The target is an extracellular endo-alpha-(1->5)-L-arabinanase C-terminal domain-containing protein from Bacteroidota.

Target sequence: MKHLIAVLLLFGCLSTYAQSGIDGDWKGTRETPNGTMEINYTFKVEGTTLTGIWKTQFGERKIENGKVDGKKFSYTVSFNEMTINNTGELVSDDEIVTKNERGEMKLARVKKEN

Starting nanobody, numbered sequentially along its chain: QVQLVESGGGLVQAGGSLRLSCAASGSTSGILYMGWYRQAPGKQRELVAAINSDGETNYGDFVKGRFTISRGNAKNTVYLQMNSLSVEDTAVYYCAAAANRPTRGLEVYWGQGTQVTVSS

Backbone model:
């Protein structure tokens, strides 16, 4: 009778992870000679697929070709005249580092306040 | 660096129109967006209109179809056609550009601004 409970716990905890702490809203800033550039992301992970929105002071674009492998991910942002290829890594619960051919940016998690 | 030069501001009666121009020069490769912000005395700077390299546009909610951003024949020139102006549109209008840079990622550049004054 009492041994049945232990068996259920062992089988109920098995999971194949595609989970990530990548979901949510993220903010990065970069100082430039003429002002601060603010970049915001909303990321959503479904399995190994990353979707989301890349947003600047001027407007937003959907990210494309998003893929997740554990704490690492990749995605693109495309315009007719260029494509920006990005990689990212969740380096702590509240910090992502993104990288493209132009450099790195740290993103801080935006806490939801309702 | 990118230099942004605005022109076309001035004084106009309510209900009138103005056309602003902005030309970008210097290191213009990698510009993803160009557009216009405005700032009235005592208020925060707010988006008026932006256009990206695909020709897609984004407008501030207050515009309500009155203003139109467009690109010139030279891809580094934008225009803002402002119609049905009211006193509430009185502000300094700034040209702005966002460019993707090799060593720093996205950067913003601002013009010096052009005054638009709408009289009743």
């Amino acid at each position: 009778m009492k041994h049945l409970i232990a068996v259920l716990l062992l089988f109920g905890c098995l999971s194949t992870y595609a989970q990530s702490g990548i979901d949510g809203d993220w903010k990065g800033t970069r100082e430039t000679p003429n002002g601060t550039m603010e970049i915001n992301y909303t990321f959503k992970v479904e399995g190994t697929t990353l979707t989301g929105i890349w947003k600047t002071q001027f407007g937003e674009r959907k990210i494309e070709n998003g893929k997740v492998d554990g704490k690492k991910f990749s995605y693109t942002v495309s315009f007719n005249e260029m494509t920006i290829n990005n990689t990212g890594e969740l380096v702590s619960d509240d910090e992502i580092v993104t990288k493209n051919e132009r450099g790195e940016m740290k993103l801080a998690r935006v806490k939801k306040e309702n | 660096q990118v230099q942004l030069v605005e022109s076309g501001g001035g004084l106009v009666q309510a209900g009138g129109s103005l056309r602003l121009s902005c030309a970008a020069s210097g290191s213009t490769s990698g510009i993803l967006y160009m557009g216009w912000y405005r700032q009235a005395p005592g208020k925060q700077r707010e988006l008026v209109a932006a256009i990206n390299s695909d020709g897609e546009t984004n407008y501030g909610d207050f515009v309500k179809g009155r203003f139109t951003i467009s690109r010139g024949n030279a891809k580094n020139t934008v225009y803002l056609q402002m119609n049905s102006l009211s006193v509430e549109d009185t502000a300094v209008y700034y040209c702005a550009a966002a460019a993707n840079r090799p060593t720093r990622g996205l950067e913003v550049y601002w013009g010096q601004g052009t005054q638009v004054t709408v009289s009743s």

Every structure and binding outcome here is a computed prediction, with no experimental measurement behind it.

## Mutant 1

Compare R101G with the starting nanobody, our first working design: which is predicted to bind more tightly?

The working design is. Binder Arg101, in CDR3, only grazes target Arg102, yet the mutant cannot be placed reliably on the target. So faint a contact explains little; glycine may instead make the loop too flexible.

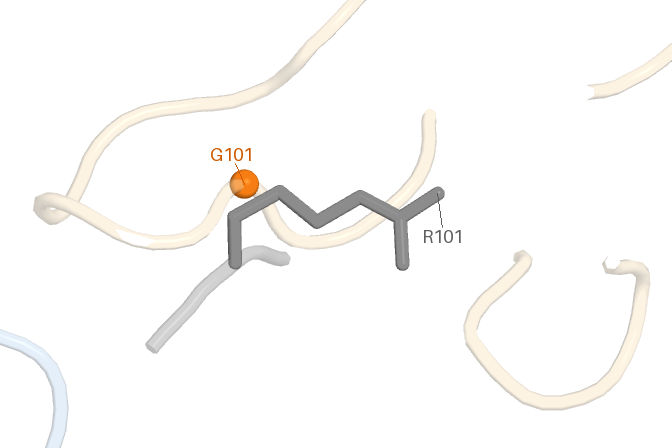
R101G, with the old side chain gray and the new one orange; target residues, blue in close-ups, are too distant to appear here. Dashes in these pictures mark polar contacts in a single prediction; the description keeps to bonds found in a majority of the models.

## Mutant 2

Do S53Y, N58D and Y109S leave predicted binding better or worse?

Far worse, with no dependable binding mode. In the working design, binder Ser53 brushes target Phe79 and Glu81, binder Asn58 hydrogen-bonds to the backbone of target Phe58, and binder Tyr109 rests against target Asn34. Crowding, a misplaced charge or lost packing could each be responsible.

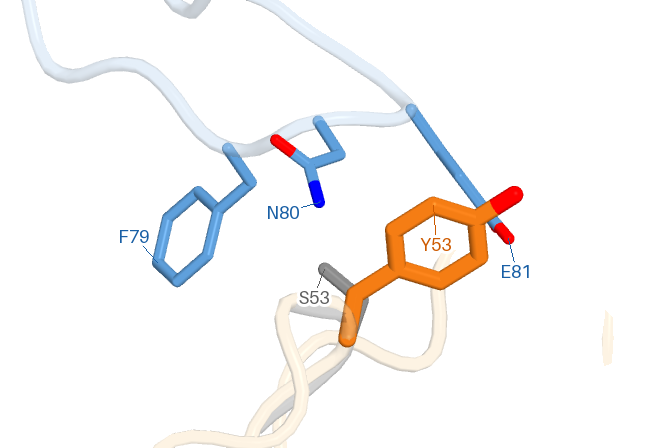
S53Y laid onto the working design's pose, near target Phe79, Asn80 and Glu81.

## Mutant 3

Is the combination of Y33D, D54G and G105A favourable or unfavourable for modelled binding?

Strongly unfavourable, and no convincing complex emerges. Binder Tyr33 lay against target Trp54, Phe58 and Phe79, an aromatic patch ill suited to aspartate. Binder Asp54 made a salt bridge with target Arg61 and a hydrogen bond to the backbone of target Asn80, and glycine has no side chain to replace them. Binder Gly105 made little contact, but its swap may also contribute.

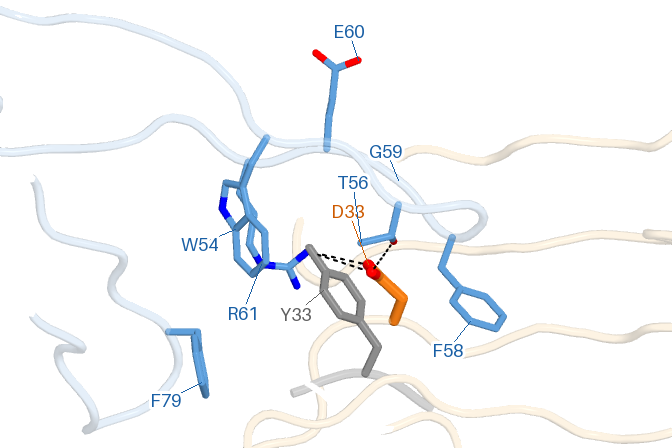
Y33D among target residues including Trp54, Phe58 and Phe79.

## Mutant 4

Good or bad for predicted binding: N100R with R101T?

Very bad. Binder Asn100 and Arg101 only skim target Arg102, with the former also near target Ile84, so lost contacts do not explain why the mutant's placement becomes uncertain. Moving the arginine one position might bring like charges together or disturb the loop.

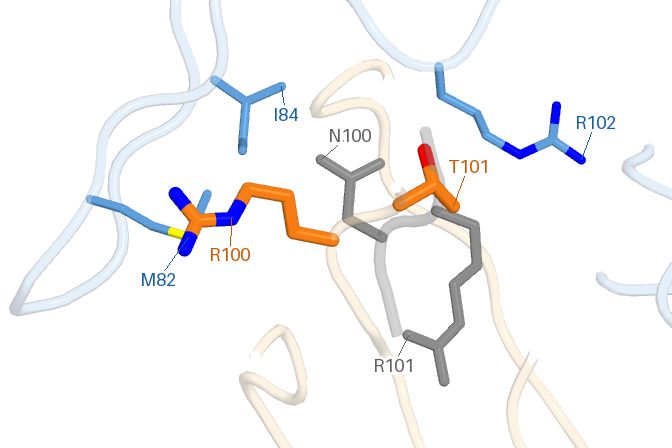
N100R and R101T near target Met82, Ile84 and Arg102.

## Mutant 5

Which is expected to bind more tightly, the working design or a mutant carrying S53F, E56N and Y109L?

The working design, by a wide margin; the mutant has no trustworthy pose. Neutral asparagine cannot keep binder Glu56's salt bridge with target Arg61. The other swaps add bulk near target Phe79 and Glu81 and remove the ring lying against target Asn34, so the cause cannot be singled out.

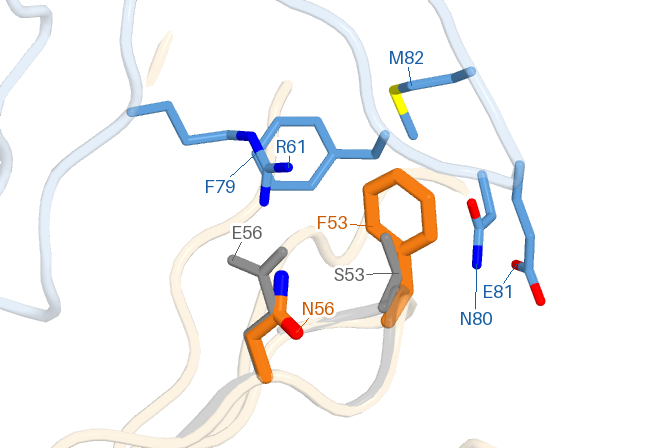
S53F and E56N overlaid on the working design's pose, with target Arg61 and Phe79 through Met82.

## Mutant 6

Should G30Y, P102T and G105F make modelled binding better or worse?

Worse, and the binder's position becomes unclear. All three original residues sit at the fringe: binder Gly30 by target Met82, and binder Pro102 and Gly105 by target Arg102. Replacing two glycines and a proline changes the shapes the backbone prefers, which may matter more than those light contacts.

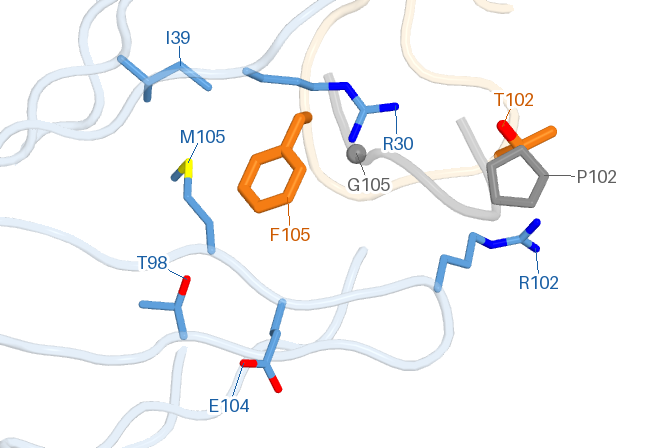
G105F and P102T with target residues including Arg30, Ile39 and Arg102.

## Mutant 7

Is N52S predicted to be favourable or unfavourable for binding?

Strongly favourable, and it enters the working design. Binder Asn52, in CDR2, pressed against target Phe79, whereas serine only just reaches target Phe79 and Arg61. Reduced contact does not itself explain the gain. Perhaps the larger polar amide fitted awkwardly beside the ring, and serine lets its neighbours settle.

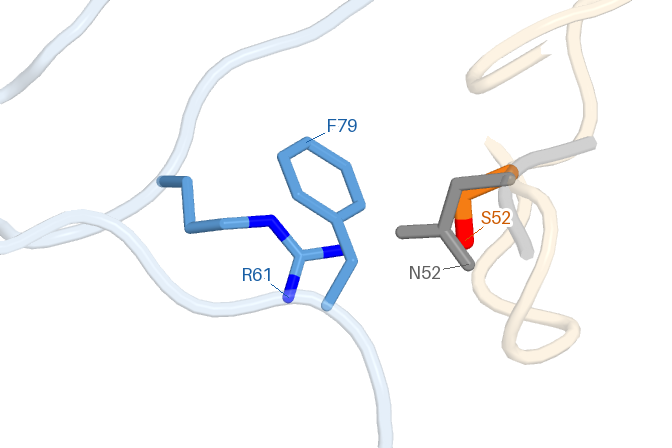
N52S beside target Arg61 and Phe79.

## Mutant 8

Good or bad for computed binding: Y33V with N58S?

Very bad, leaving no credible docked arrangement. Binder Tyr33 spans target Trp54, Phe58, Gly59 and Phe79, and valine is probably too short to cover them. Serine may likewise fall short of the target Phe58 backbone, to which binder Asn58 hydrogen-bonds. The two effects are not separated.

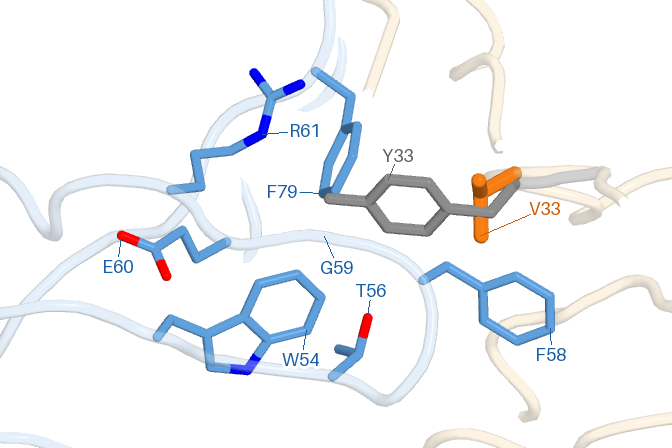
Y33V superposed on the working design's pose, facing target Trp54, Phe58, Gly59 and Phe79.

## Mutant 9

Compare A98V plus E107N with the working design: which has the tighter predicted binding?

The working design does. Binder Val98 keeps alanine's contact with target Phe58 and adds target Met37, while binder Asn107 stays against target Thr32 and gains a hydrogen bond to it. Target Arg102 acquires a backbone hydrogen bond with binder Gly105 but loses one from binder Arg101. These contacts do not account for the decline, though losing glutamate's charge could play a part.

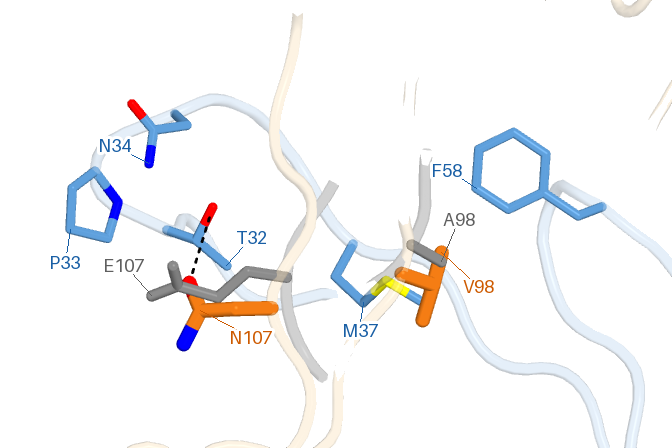
E107N and A98V with target residues including Thr32, Met37 and Phe58.

## Mutant 10

Do D54S, E56V and Y109L leave the binder's expected affinity better or worse?

Far worse, and the complex can no longer be modelled with confidence. Binder Asp54 and Glu56 both form salt bridges with target Arg61, and neither replacement is charged. Losing that pair is a plausible cause, although binder Tyr109, which lies against target Asn34, changes too.

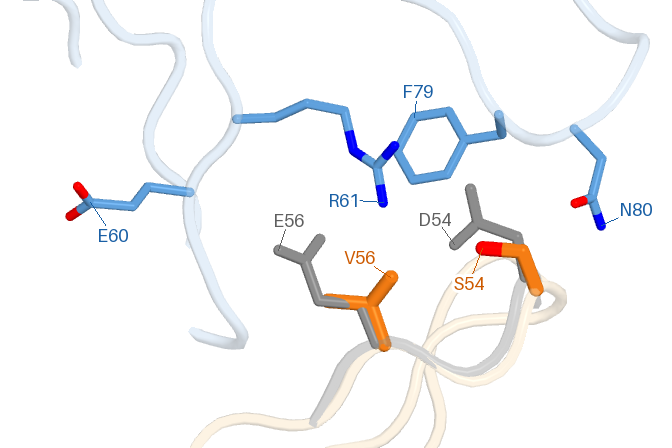
D54S and E56V laid onto the working design's pose, near target Glu60, Arg61, Phe79 and Asn80.

## Mutant 11

Are R101L and V108L together favourable or unfavourable for predicted binding?

Favourable, and both are carried forward. Binder Val108 touched target Gly35 and Phe58; leucine lies against target Met37 and Phe58, and its backbone hydrogen-bonds to target Asn34. Binder Trp110 also gains a hydrogen bond to that asparagine's backbone. Binder position 101 keeps its backbone bond to target Arg102. Longer hydrophobic reach at 108 is a reasonable explanation, but neither swap is tested alone.

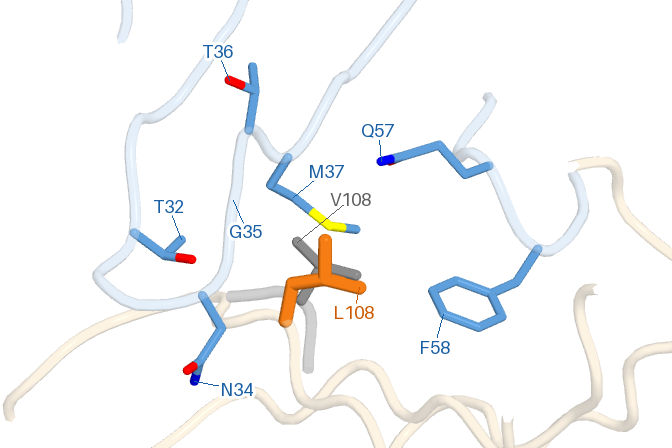
V108L beside target residues including Asn34, Gly35, Met37 and Phe58.

## Mutant 12

Good or bad for modelled binding: A97W with L101W?

Bad. Binder Trp97, like the alanine before it, hardly meets target Phe58. The binder's backbone hydrogen bonds from positions 101 and 102 to target Arg102 both disappear, suggesting that the added bulk shifts CDR3. Binder Asp54 gains a hydrogen bond to the target Asn80 backbone and binder Ala98 reaches target Met37, apparently without making up the loss.

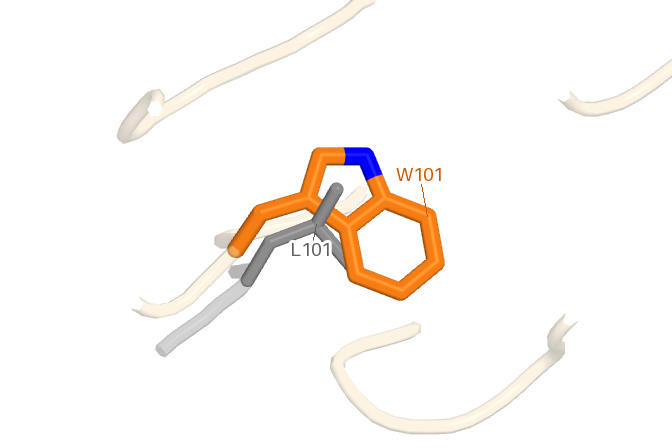
L101W, with no target residue near enough to draw.

## Mutant 13

Which is predicted to bind more tightly, L101T or the working design?

Neither; they look about equivalent, so leucine stays. Binder position 101 hydrogen-bonds to target Arg102 through its backbone in both, which probably explains why a small polar side chain serves as well as a hydrophobic one.

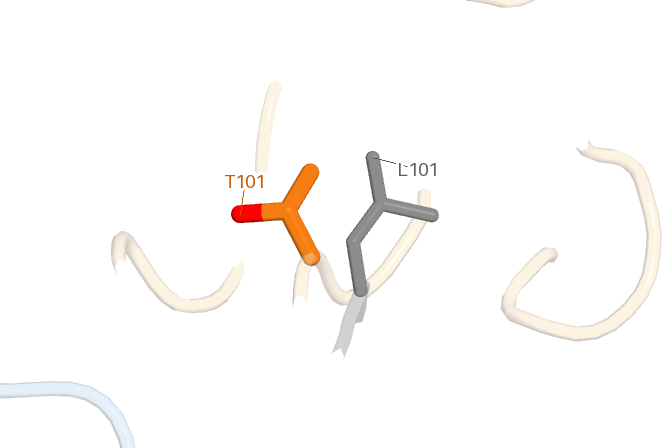
L101T, with no target residue within drawing range.

## Mutant 14

Does Y33L leave computed binding better or worse?

Worse. Binder Leu33 still meets target Trp54, Phe58 and Phe79 but loses tyrosine's contact with target Gly59. Binder Ser52 gains a hydrogen bond to target Arg61, while binder Pro102 loses its backbone bond to target Arg102. This single swap suggests that the patch prefers a broad aromatic ring to hydrophobicity alone.

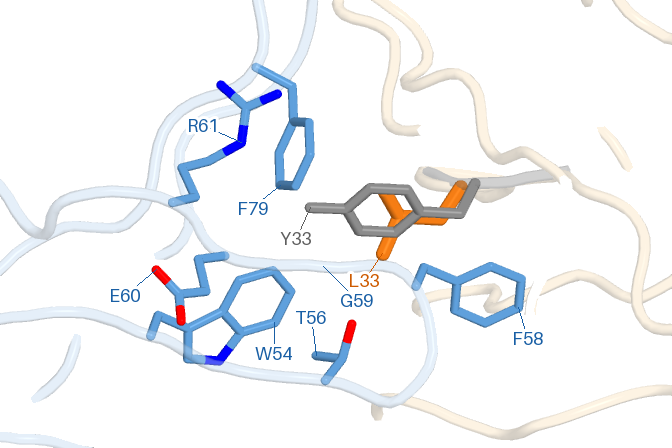
Y33L facing target residues including Trp54, Phe58, Gly59 and Phe79.

## Mutant 15

Is Y33M with A97I expected to be favourable or unfavourable for binding?

Strongly unfavourable, with no well-defined fit to the target. Flexible methionine may fail to reproduce binder Tyr33's flat surface against the target's aromatic patch. Binder Ala97 scarcely contacts target Phe58, and a branched isoleucine there could distort the base of CDR3. Either or both may be at fault.

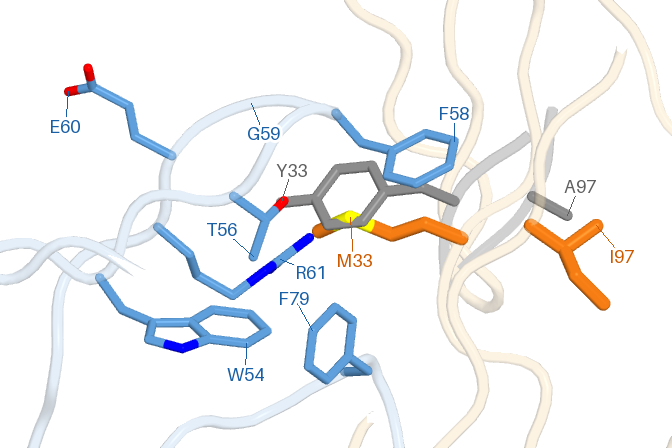
Y33M and A97I with target residues including Trp54, Phe58 and Phe79.

## Mutant 16

Good or bad for predicted binding: A98L, L101T and L106M?

Good, and all three are kept. Binder Ala98 touched only target Phe58, while leucine also reaches target Met37 and Thr56. Binder Met106 preserves leucine's contacts with target Met37, Ile39 and Trp54 and its backbone bond to target Arg30.

Around target Arg102, binder positions 101 and 102 lose backbone hydrogen bonds and binder Asn100 gains one. Target Arg30 loses its bond from the backbone of binder Arg104 but forms a salt bridge with binder Glu107. Since L101T alone looks neutral, the gain probably involves A98L, L106M or both.

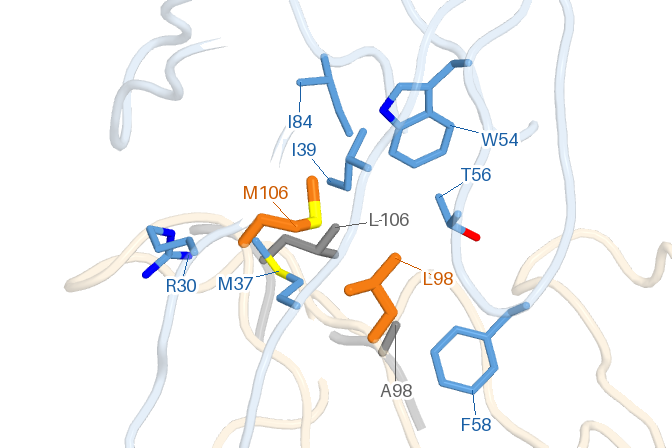
L106M and A98L among target residues including Arg30, Met37, Ile39, Trp54, Thr56 and Phe58.

## What this target wants

The best design carries N52S, A98L, R101T, L106M and V108L. It is predicted to bind far better than the start, with a confidently modelled interface.

Final sequence: QVQLVESGGGLVQAGGSLRLSCAASGSTSGILYMGWYRQAPGKQRELVAAISSDGETNYGDFVKGRFTISRGNAKNTVYLQMNSLSVEDTAVYYCAALANTPTRGMELYWGQGTQVTVSS

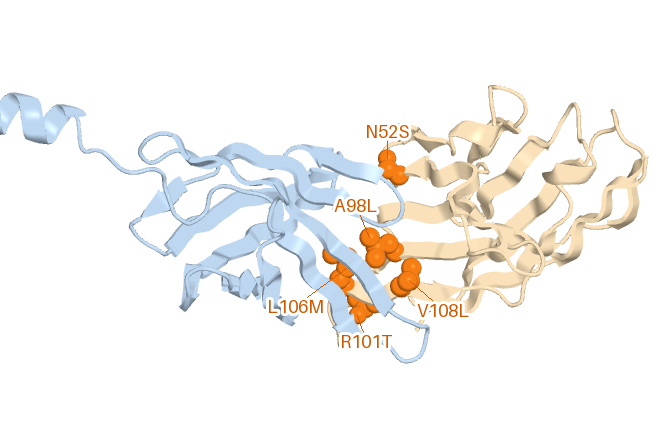
The final complex, with the target pale blue, the binder pale orange and side chains that differ from the start as orange spheres.

The predictions favour a binder that surrounds target Phe58 and covers the hydrophobic surface nearby. Binder Tyr33, Tyr37, Ala50, Ala96, Leu98 and Leu108 all meet that residue, and binder Asn58 hydrogen-bonds to its backbone. Tyrosine at binder position 33 outperforms leucine directly. Longer hydrophobic side chains at binder positions 98, 106 and 108 converge on target Met37, though their support comes from combined swaps.

In the binder's CDR2, the predictions favour a small serine at 52 and are consistent with keeping acids at 54 and 56 opposite target Arg61. CDR3 appears to need a shape that presents its backbone to target Arg30, Asn34 and Arg102, with leucine or threonine acceptable at binder position 101.

The predictions discourage glycine at 101 and loss of the ring at 33. With less certainty, because these swaps come in groups, they also argue against removing the CDR2 acids, replacing binder Asn58 or Tyr109, and adding bulk at binder positions 53, 97 or 105.